Mutating a minibinder against a pentapeptide repeat-containing protein

The target is a pentapeptide repeat-containing protein: MITIFFETGEELDLPLDNFAKSNLSGLELHRAIFDGLDLSEADFTASNLRNASFNHALLGGAVMNSAALMNASFVDAIMKGVKLVDAMAAYADFSGADLSMASLKNADIGGSNFINSNLRDVNIDVARIDGAVFRGAIYNDRTIWPKGFIPENFGAIKG

The starting binder is: MSKRSRFYRRVVKRKVLKEPRRQGLSEEDLLEMGIDVDELIDQYDLDDDDNVTKETLIDTIVSILKSIGDVDEEALRKRLKAEFAFDPDIR

Computed backbone of the complex, before any changes:
């Protein structure tokens, strides 16, 4: 059995053995606290994760397609290969996160923070990018940006 | 401290820490500079549930951030209002 804790002090018990590889899709997880947890390969497809916290979490290979992630925090999360296709991540905080090999295709990342993130091999061909900050974010030749977006003009560093 | 007070405190702290982080400064960096965000938040009364609204929380966050450094207050308030629009738990 696993327990999800919320910022409100509420809890949700689920009959699952582990957070890793778990099916957490389509759930109401507003303000859930996942800090420091191993969520590798967990499925959050279409979950409501507004204001949720994943700080320092392990999210390698997790699926967050179509999730509502407005105001969610991923500070220093390890998120290699995470799927964020069609995610609604306006104002989300990815600072310091390792997003290498992730896909954010069609996501909304308006106003989000990618300072000092690892964006190598990322598909960041997003639907909305205005207001996002990229100072110190690292990308490479395989990183896919929206047409006409020049990452160096926003402080991203090729490496 | 009540459950509502703990909740409001966490909301304020998360929002306060986002601004330095958009400038590359972690909570640990702030502590090394002599800035303890928890102590700054403690100076505000978040226990008055009837008076705590999105607007009073925004005022608190802005006040704390102005005490830390220079802020573009108009731009900050606009962003905070947009962020709180996604928060149904606060009136």
């Amino acid at each position: 059995m696993i327990t999800i804790f919320f910022e409100t002090g509420e809890e949700l018990d689920l009959p699952l053995d582990n957070f890793a590889k778990s099916n957490l899709s389509g759930l109401e997880l507003h303000r859930a606290i996942f800090d420091g947890l191993d969520l590798s390969e967990a499925d959050f497809t279409a979950s409501n994760l507004r204001n949720a916290s994943f700080n320092h979490a392990l999210l390698g290979g997790a699926v967050m397609n179509s999730a509502a992630l407005m105001n969610a925090s991923f500070v220093d999360a390890i998120m290699k290969g995470v799927k964020l296709v069609d995610a609604m991540a306006a104002y989300a905080d990815f600072s310091g996160a390792d997003l290498s090999m992730a896909s954010l295709k069609n996501a909304d990342i308006g106003g989000s923070n990618f300072i000092n993130s690892n964006l190598r091999d990322v598909n960041i061909d997003v639907a909305r990018i205005d207001g996002a900050v990229f100072r110190g974010a690292i990308y490479n030749d395989r990183t896919i940006w929206p047409k006409g977006f020049i990452p160096e003009n926003f402080g991203a560093i090729k490496g | 401290m009540s459950k509502r007070s703990r909740f409001y405190r966490r909301v304020v702290k998360r929002k306060v820490l986002k601004e330095p982080r958009r400038q590359g400064l972690s909570e640990e960096d702030l502590l090394e500079m002599g800035i303890d965000v928890d102590e700054l938040i403690d100076q505000y009364d978040l226990d008055d549930d009837d008076n705590v609204t999105k607007e009073t929380l925004i005022d608190t966050i802005v006040s704390i951030l102005k005490s830390i450094g220079d802020v573009d207050e108009e731009a900050l308030r606009k962003r905070l209002k947009a962020e709180f629009a996604f928060d149904p738990d606060i009136r």

All structures and binding outcomes here are computed predictions, not measurements.

Design 1, E32->A + E83->Q, is predicted to bind more strongly than the start. Binder position 32 makes no lasting target contact. Q83, like the glutamate, rests against target Y91 and hydrogen-bonds through its backbone to target N71. Elsewhere, binder R21 and D87 gain hydrogen bonds to target N113 and N51, while binder D89 loses one to target H30. Neither mutation can be credited alone. This design becomes the template, the base for further mutations.

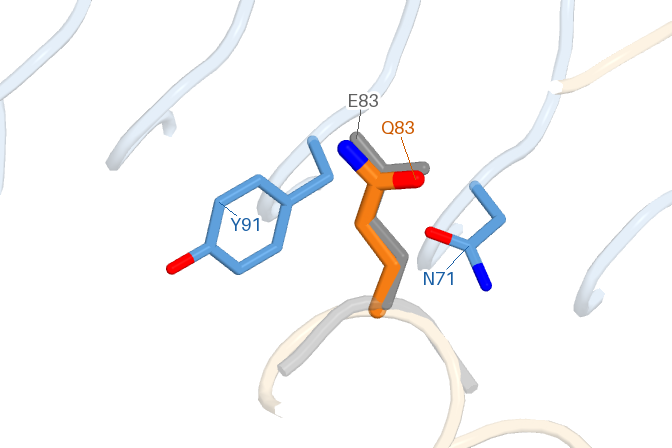
E83->Q beside target N71 and Y91, with the old side chain gray, the new one orange and target residues blue. Each close-up shows one of several predicted models, with close polar atoms joined by dashes; the discussion ignores those that don't recur across predictions.

Design 2 introduces Y8->L + Q23->M + F86->Y, and the computed verdict is improved binding. Binder position 8 stays off the target, and M23 keeps a backbone hydrogen bond to target R135. Y86 adds a hydroxyl to a ring that still lies against target M70 and Y91. These unchanged contacts do not explain the gain. All three mutations enter the template.

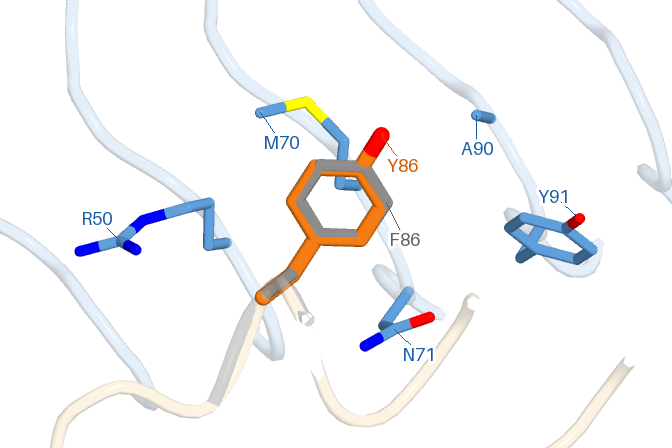
F86->Y among target R50, M70, N71 and Y91.

In design 3, M33->Q + P88->D favors binding in the model. Binder position 33 has no stable contact either way. P88 leans on target H30 and R50, whereas D88 forms a salt bridge with R50. That charge pairing is the likelier source of the gain, and both mutations are carried forward.

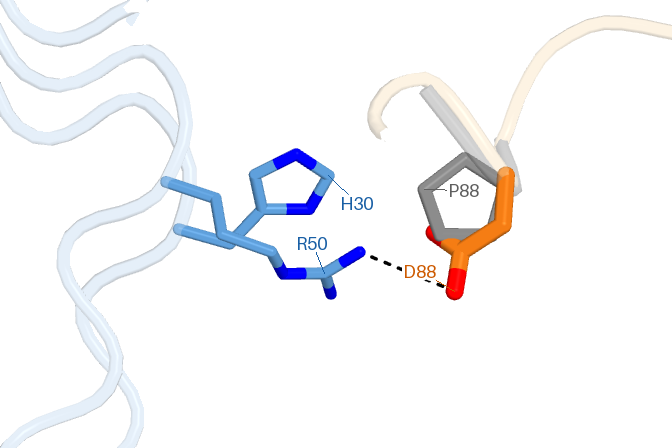
P88->D beside target H30 and R50.

Design 4, R10->K + R21->L + D87->E, seems to hurt predicted binding badly. In the template, binder R10 hydrogen-bonds to the backbone of target E7, while binder R21 and D87 form salt bridges with target D93 and R31. Leucine cannot pair with a charge, and the other two mutations alter reach. The variant cannot be placed reliably, so the cause is uncertain. The template stays.

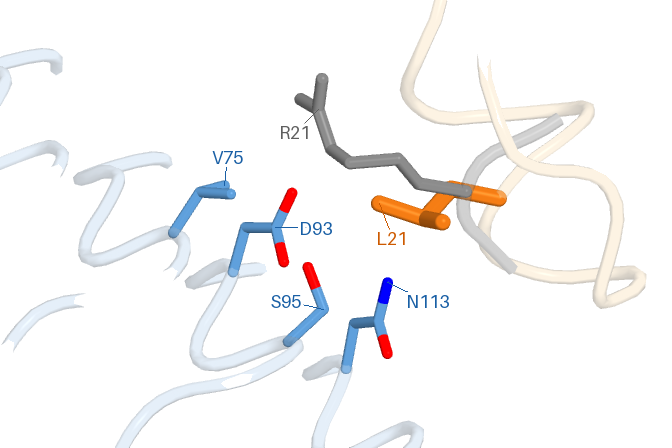
R21->L with target V75, D93, S95 and N113.

On the prediction for design 5, M23->R + E28->A would make binding about the same. R23 only grazes target I115 and R135, without the backbone hydrogen bond of M23, which suggests that this bond is dispensable. Binder position 28 remains out of steady contact. Neither mutation is kept.

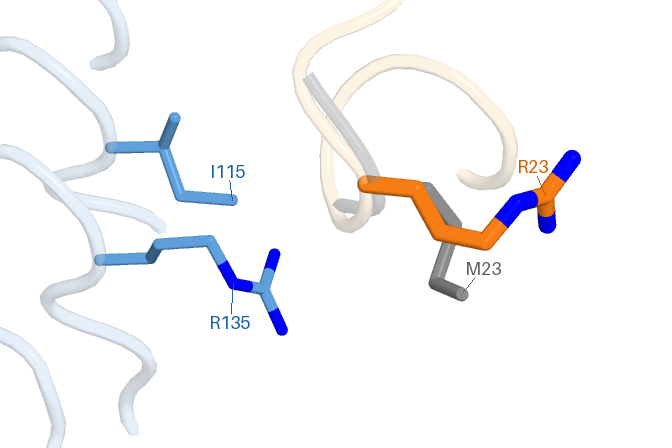
M23->R near target I115 and R135.

Design 6, Q83->E + Y86->F + D88->P: modelled binding deteriorates sharply versus the template. Restoring these starting residues removes the salt bridge to target R50. F86 also lacks the backbone hydrogen bond to target R50 and the contact with target N71 that Y86 makes in the current template. Binder D87 loses its bond to target N51, though binder D89 regains target H30. The three positions evidently matter as a group, and the template is retained.

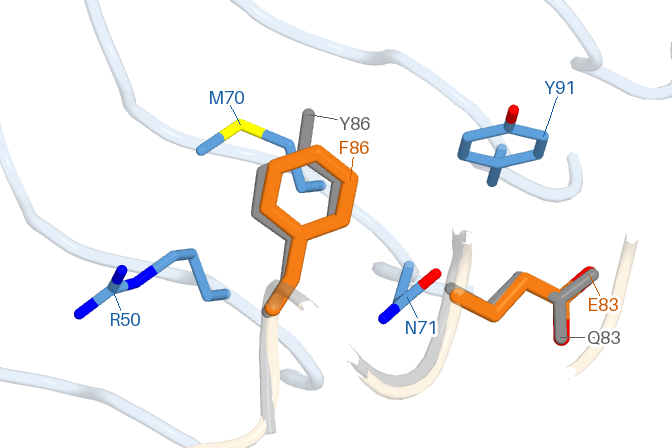
Y86->F and Q83->E with target R50, M70, N71 and Y91.

Design 7, M23->Q + Q83->T, is predicted to be about as effective a binder as the template, which stays. Both positions keep their hydrogen bonds, to target R135 and N71 respectively, and T83 still meets target Y91. The bonds use the binder's backbone, which may explain the tolerance.

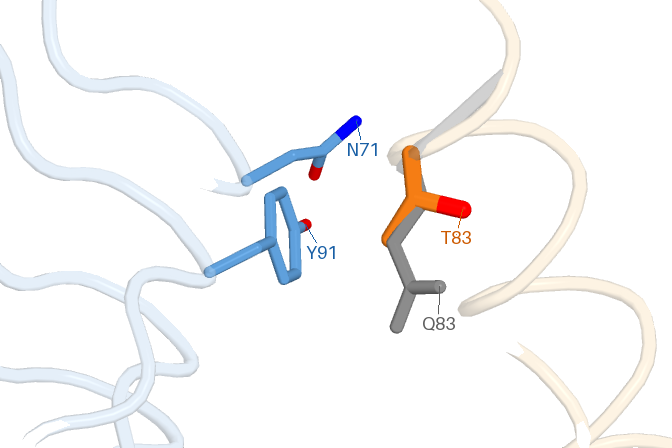
Q83->T beside target N71 and Y91.

Design 8 introduces D88->W + D89->L, and the computed verdict is severely impaired binding. W88 lies against target R50 and L89 against target H30, but the salt bridges to target R50 and R31 disappear, as does the bond from binder D87 to target N51. Hydrophobic contact appears a poor substitute for charge pairing on this basic patch. The design is dropped.

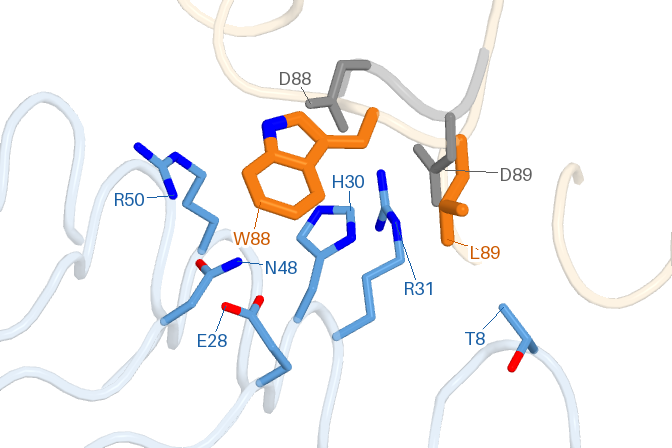
D88->W and D89->L near target H30, R31 and R50.

In design 9, G24->W + Y86->T strongly disfavors modelled binding and is discarded. No dependable complex emerges. Threonine is probably too small to cover target M70, N71 and Y91 as the tyrosine does. Tryptophan may also strain the binder loop where G24 skims target I115 and R135, and the two effects cannot be separated.

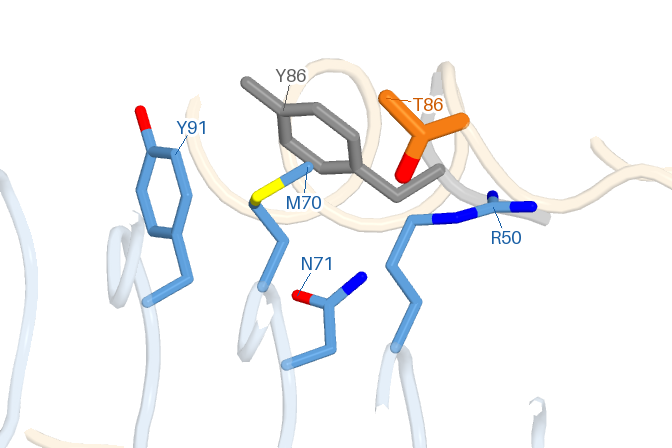
Y86->T with target R50, M70, N71 and Y91.

Design 10, K3->Q + R21->G + D87->Y, seems to hurt predicted binding greatly. Binder position 3 shifts from target G9 to T8. G21 gives up the arginine's contacts with target V75, D93 and N113, and glycine may also loosen the helix. Y87 keeps a hydrogen bond to target N51 but only rests against target R31. The lost salt bridges to D93 and R31 are a plausible cause. The template stands.

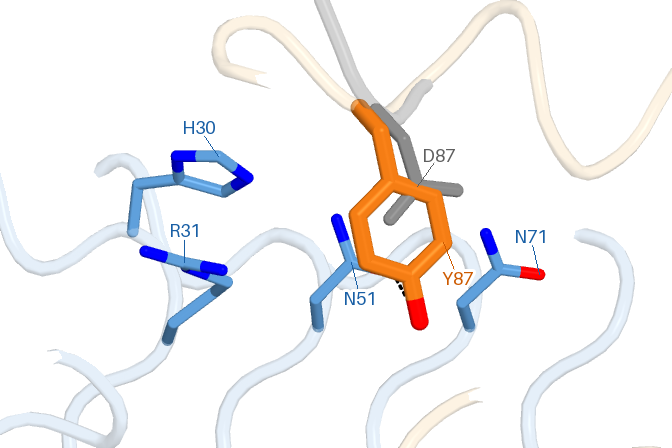
D87->Y among target H30, R31, N51 and N71.

On the prediction for design 11, R21->H + Y86->M would make binding much weaker. H21 trades the salt bridge with target D93 for a hydrogen bond and no longer reaches target V75. M86 retains target M70 but loses target R50, N51, N71 and Y91. Either reduced set of contacts could be responsible, and neither mutation is kept.

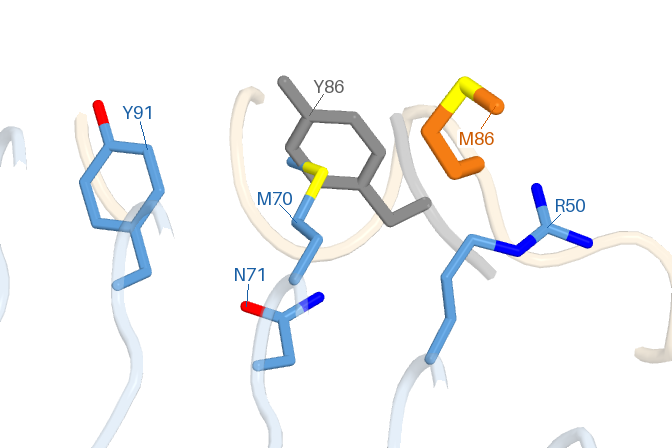
Y86->M with target R50, M70, N71 and Y91.

Design 12, R14->K + M23->L: computed binding holds roughly steady, and the template is unchanged. K14 preserves the salt bridge to target E7 and the hydrogen bond to the backbone of target N51, and it remains near the like charge of target R31. Either basic side chain appears to serve. L23 only brushes target I115 and R135.

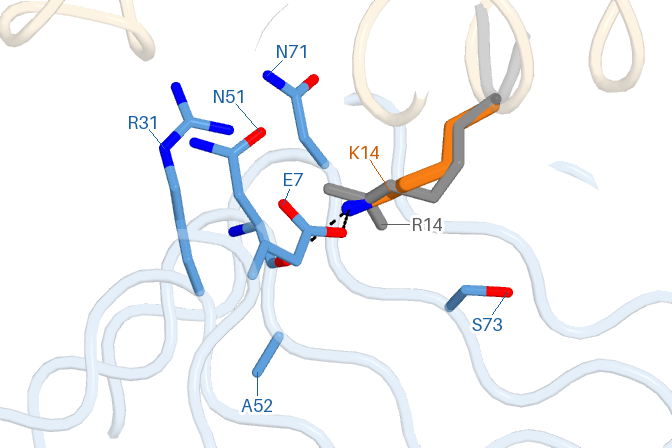
R14->K near target E7, R31 and N51.

Design 13, L8->Y + M23->E, is expected to bind about as well as the template. Binder position 8 again has no lasting contact. E23 replaces the backbone hydrogen bond to target R135 with a salt bridge, so a new charge pair does not necessarily bring a gain. The mutations are not adopted.

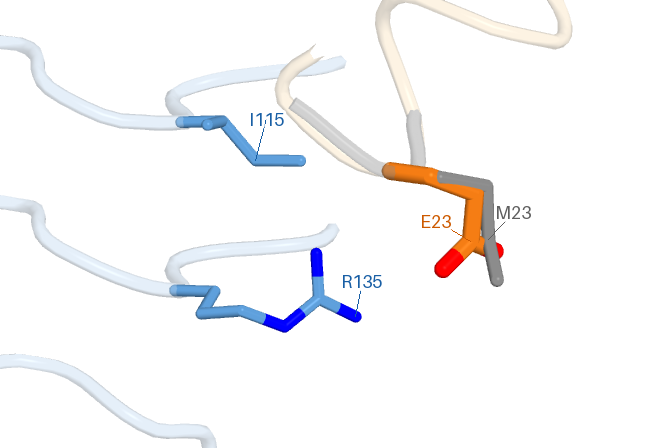
M23->E beside target I115 and R135.

Design 14 introduces Y86->W + D89->W, and the predicted verdict is a large loss of binding. W86 keeps its backbone bonds and its contact with target M70, but loses target N71 and Y91. W89 lies against target T8 and H30 with no salt bridge to target R31, and binder K3 leaves target G9. Larger rings apparently fail to make up for these losses. The template stays.

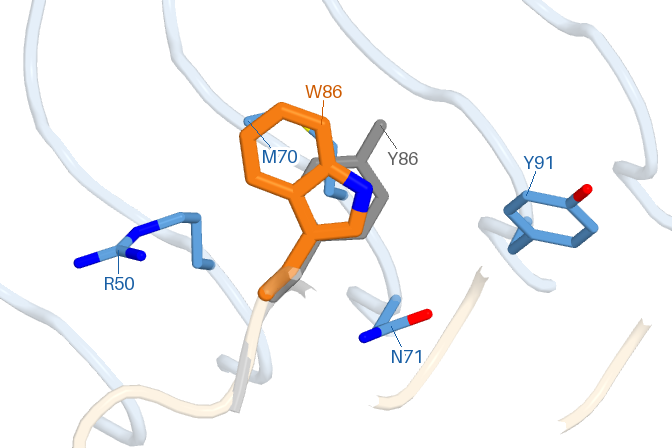
Y86->W with target R50, M70, N71 and Y91.

In design 15, V11->G + R14->H + K18->F heavily disfavors computed binding and is set aside. Its placement is unreliable, so any explanation rests on the template. There, binder V11 lightly touches target E7 and R31, binder R14 pairs with target E7, and binder K18 hydrogen-bonds to the backbone of target Y91. Histidine is mostly uncharged, phenylalanine cannot donate that bond, and glycine may destabilize the helix.

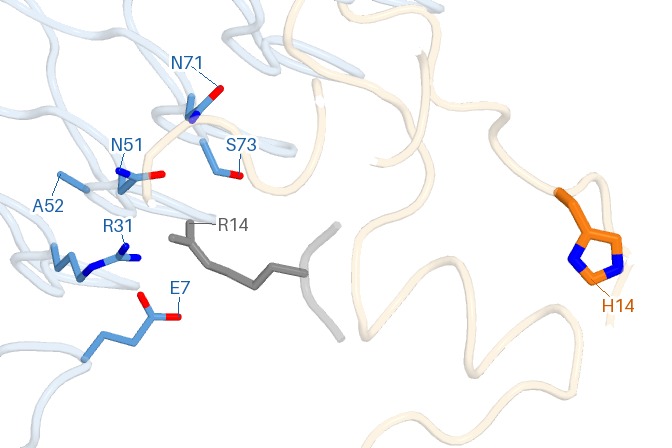
R14->H, with the variant overlaid on the template's pose, near target E7, R31 and N51.

Design 16, R22->Y + M23->W + D87->W, seems to hurt modelled binding severely, and no trustworthy arrangement is found. Bulky rings replace binder residues that bond to the backbone of target G111 (R22), to target R135 (M23), and to target R31 and N51 (D87). Lost polar contacts and crowding are both possible causes. The template is retained.

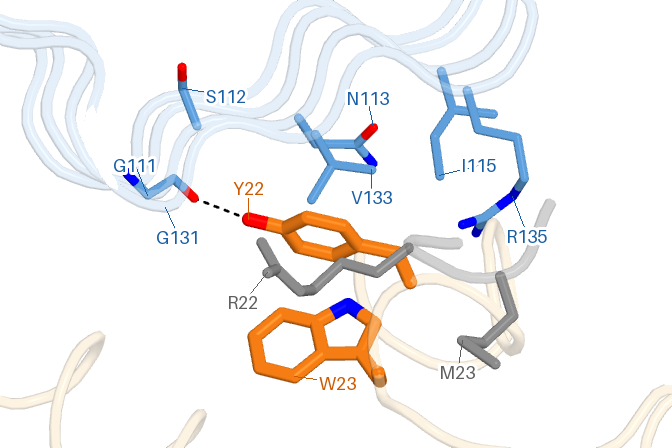
R22->Y and M23->W near target G111, I115, V133 and R135.

On the prediction for design 17, R22->D + M23->W would make binding far weaker, again without a reliable complex. Aspartate is short and cannot donate a hydrogen bond to the backbone of target G111 as arginine can. However, both mutations at binder position 22 come with W23, so the tryptophan could equally be the cause. Neither mutation is kept.

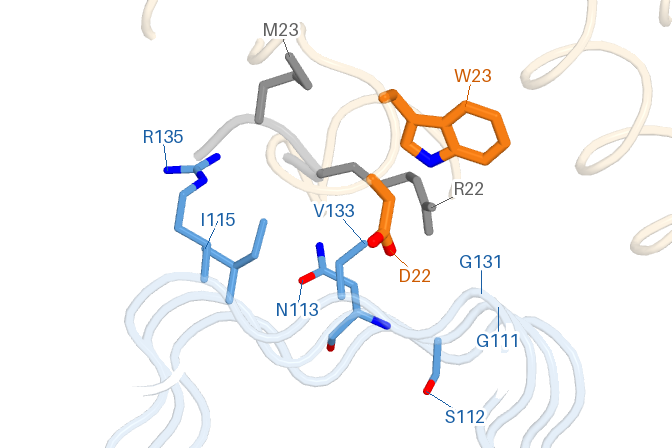
R22->D and M23->W, with the variant overlaid on the template's pose, near target G111, I115, V133 and R135.

The best overall is design 3, which carries Y8->L + Q23->M + E32->A + M33->Q + E83->Q + F86->Y + P88->D. It has a confidently modelled interface and is predicted to bind far better than the start.

Its sequence is: MSKRSRFLRRVVKRKVLKEPRRMGLSEEDLLAQGIDVDELIDQYDLDDDDNVTKETLIDTIVSILKSIGDVDEEALRKRLKAQFAYDDDIR

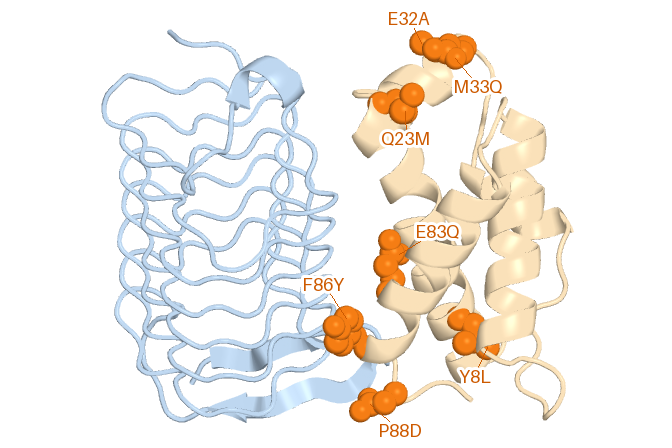
The whole final complex, with the target pale blue, the binder pale orange and side chains that differ from the start as orange spheres.

Against this target, the predictions favor complementary charges around an aromatic contact, mostly on the target's loops. Aspartates suit the binder loop, with D87 and D89 facing target R31 and D88 facing target R50. Tyrosine is favored at binder position 86, where it covers target M70, N71 and Y91. In its first helix, the best binder lays F7 against target E7, T8 and R31, and offers long basic side chains: arginine at 14 for target E7 (lysine also serves), R21 for target D93, and R10, K18 and R22 for the target backbone.

Binder position 83 accepts glutamine or threonine, and position 23 accepts methionine, glutamine, arginine, leucine or glutamate. The predictions disfavor designs that put hydrophobic or aromatic residues in the acidic loop, replace Y86, strip positive charges from positions 14, 18, 21 or 22, or place tryptophan at 23 or 24. Because every design changes several residues at once, these preferences for individual positions remain inferences.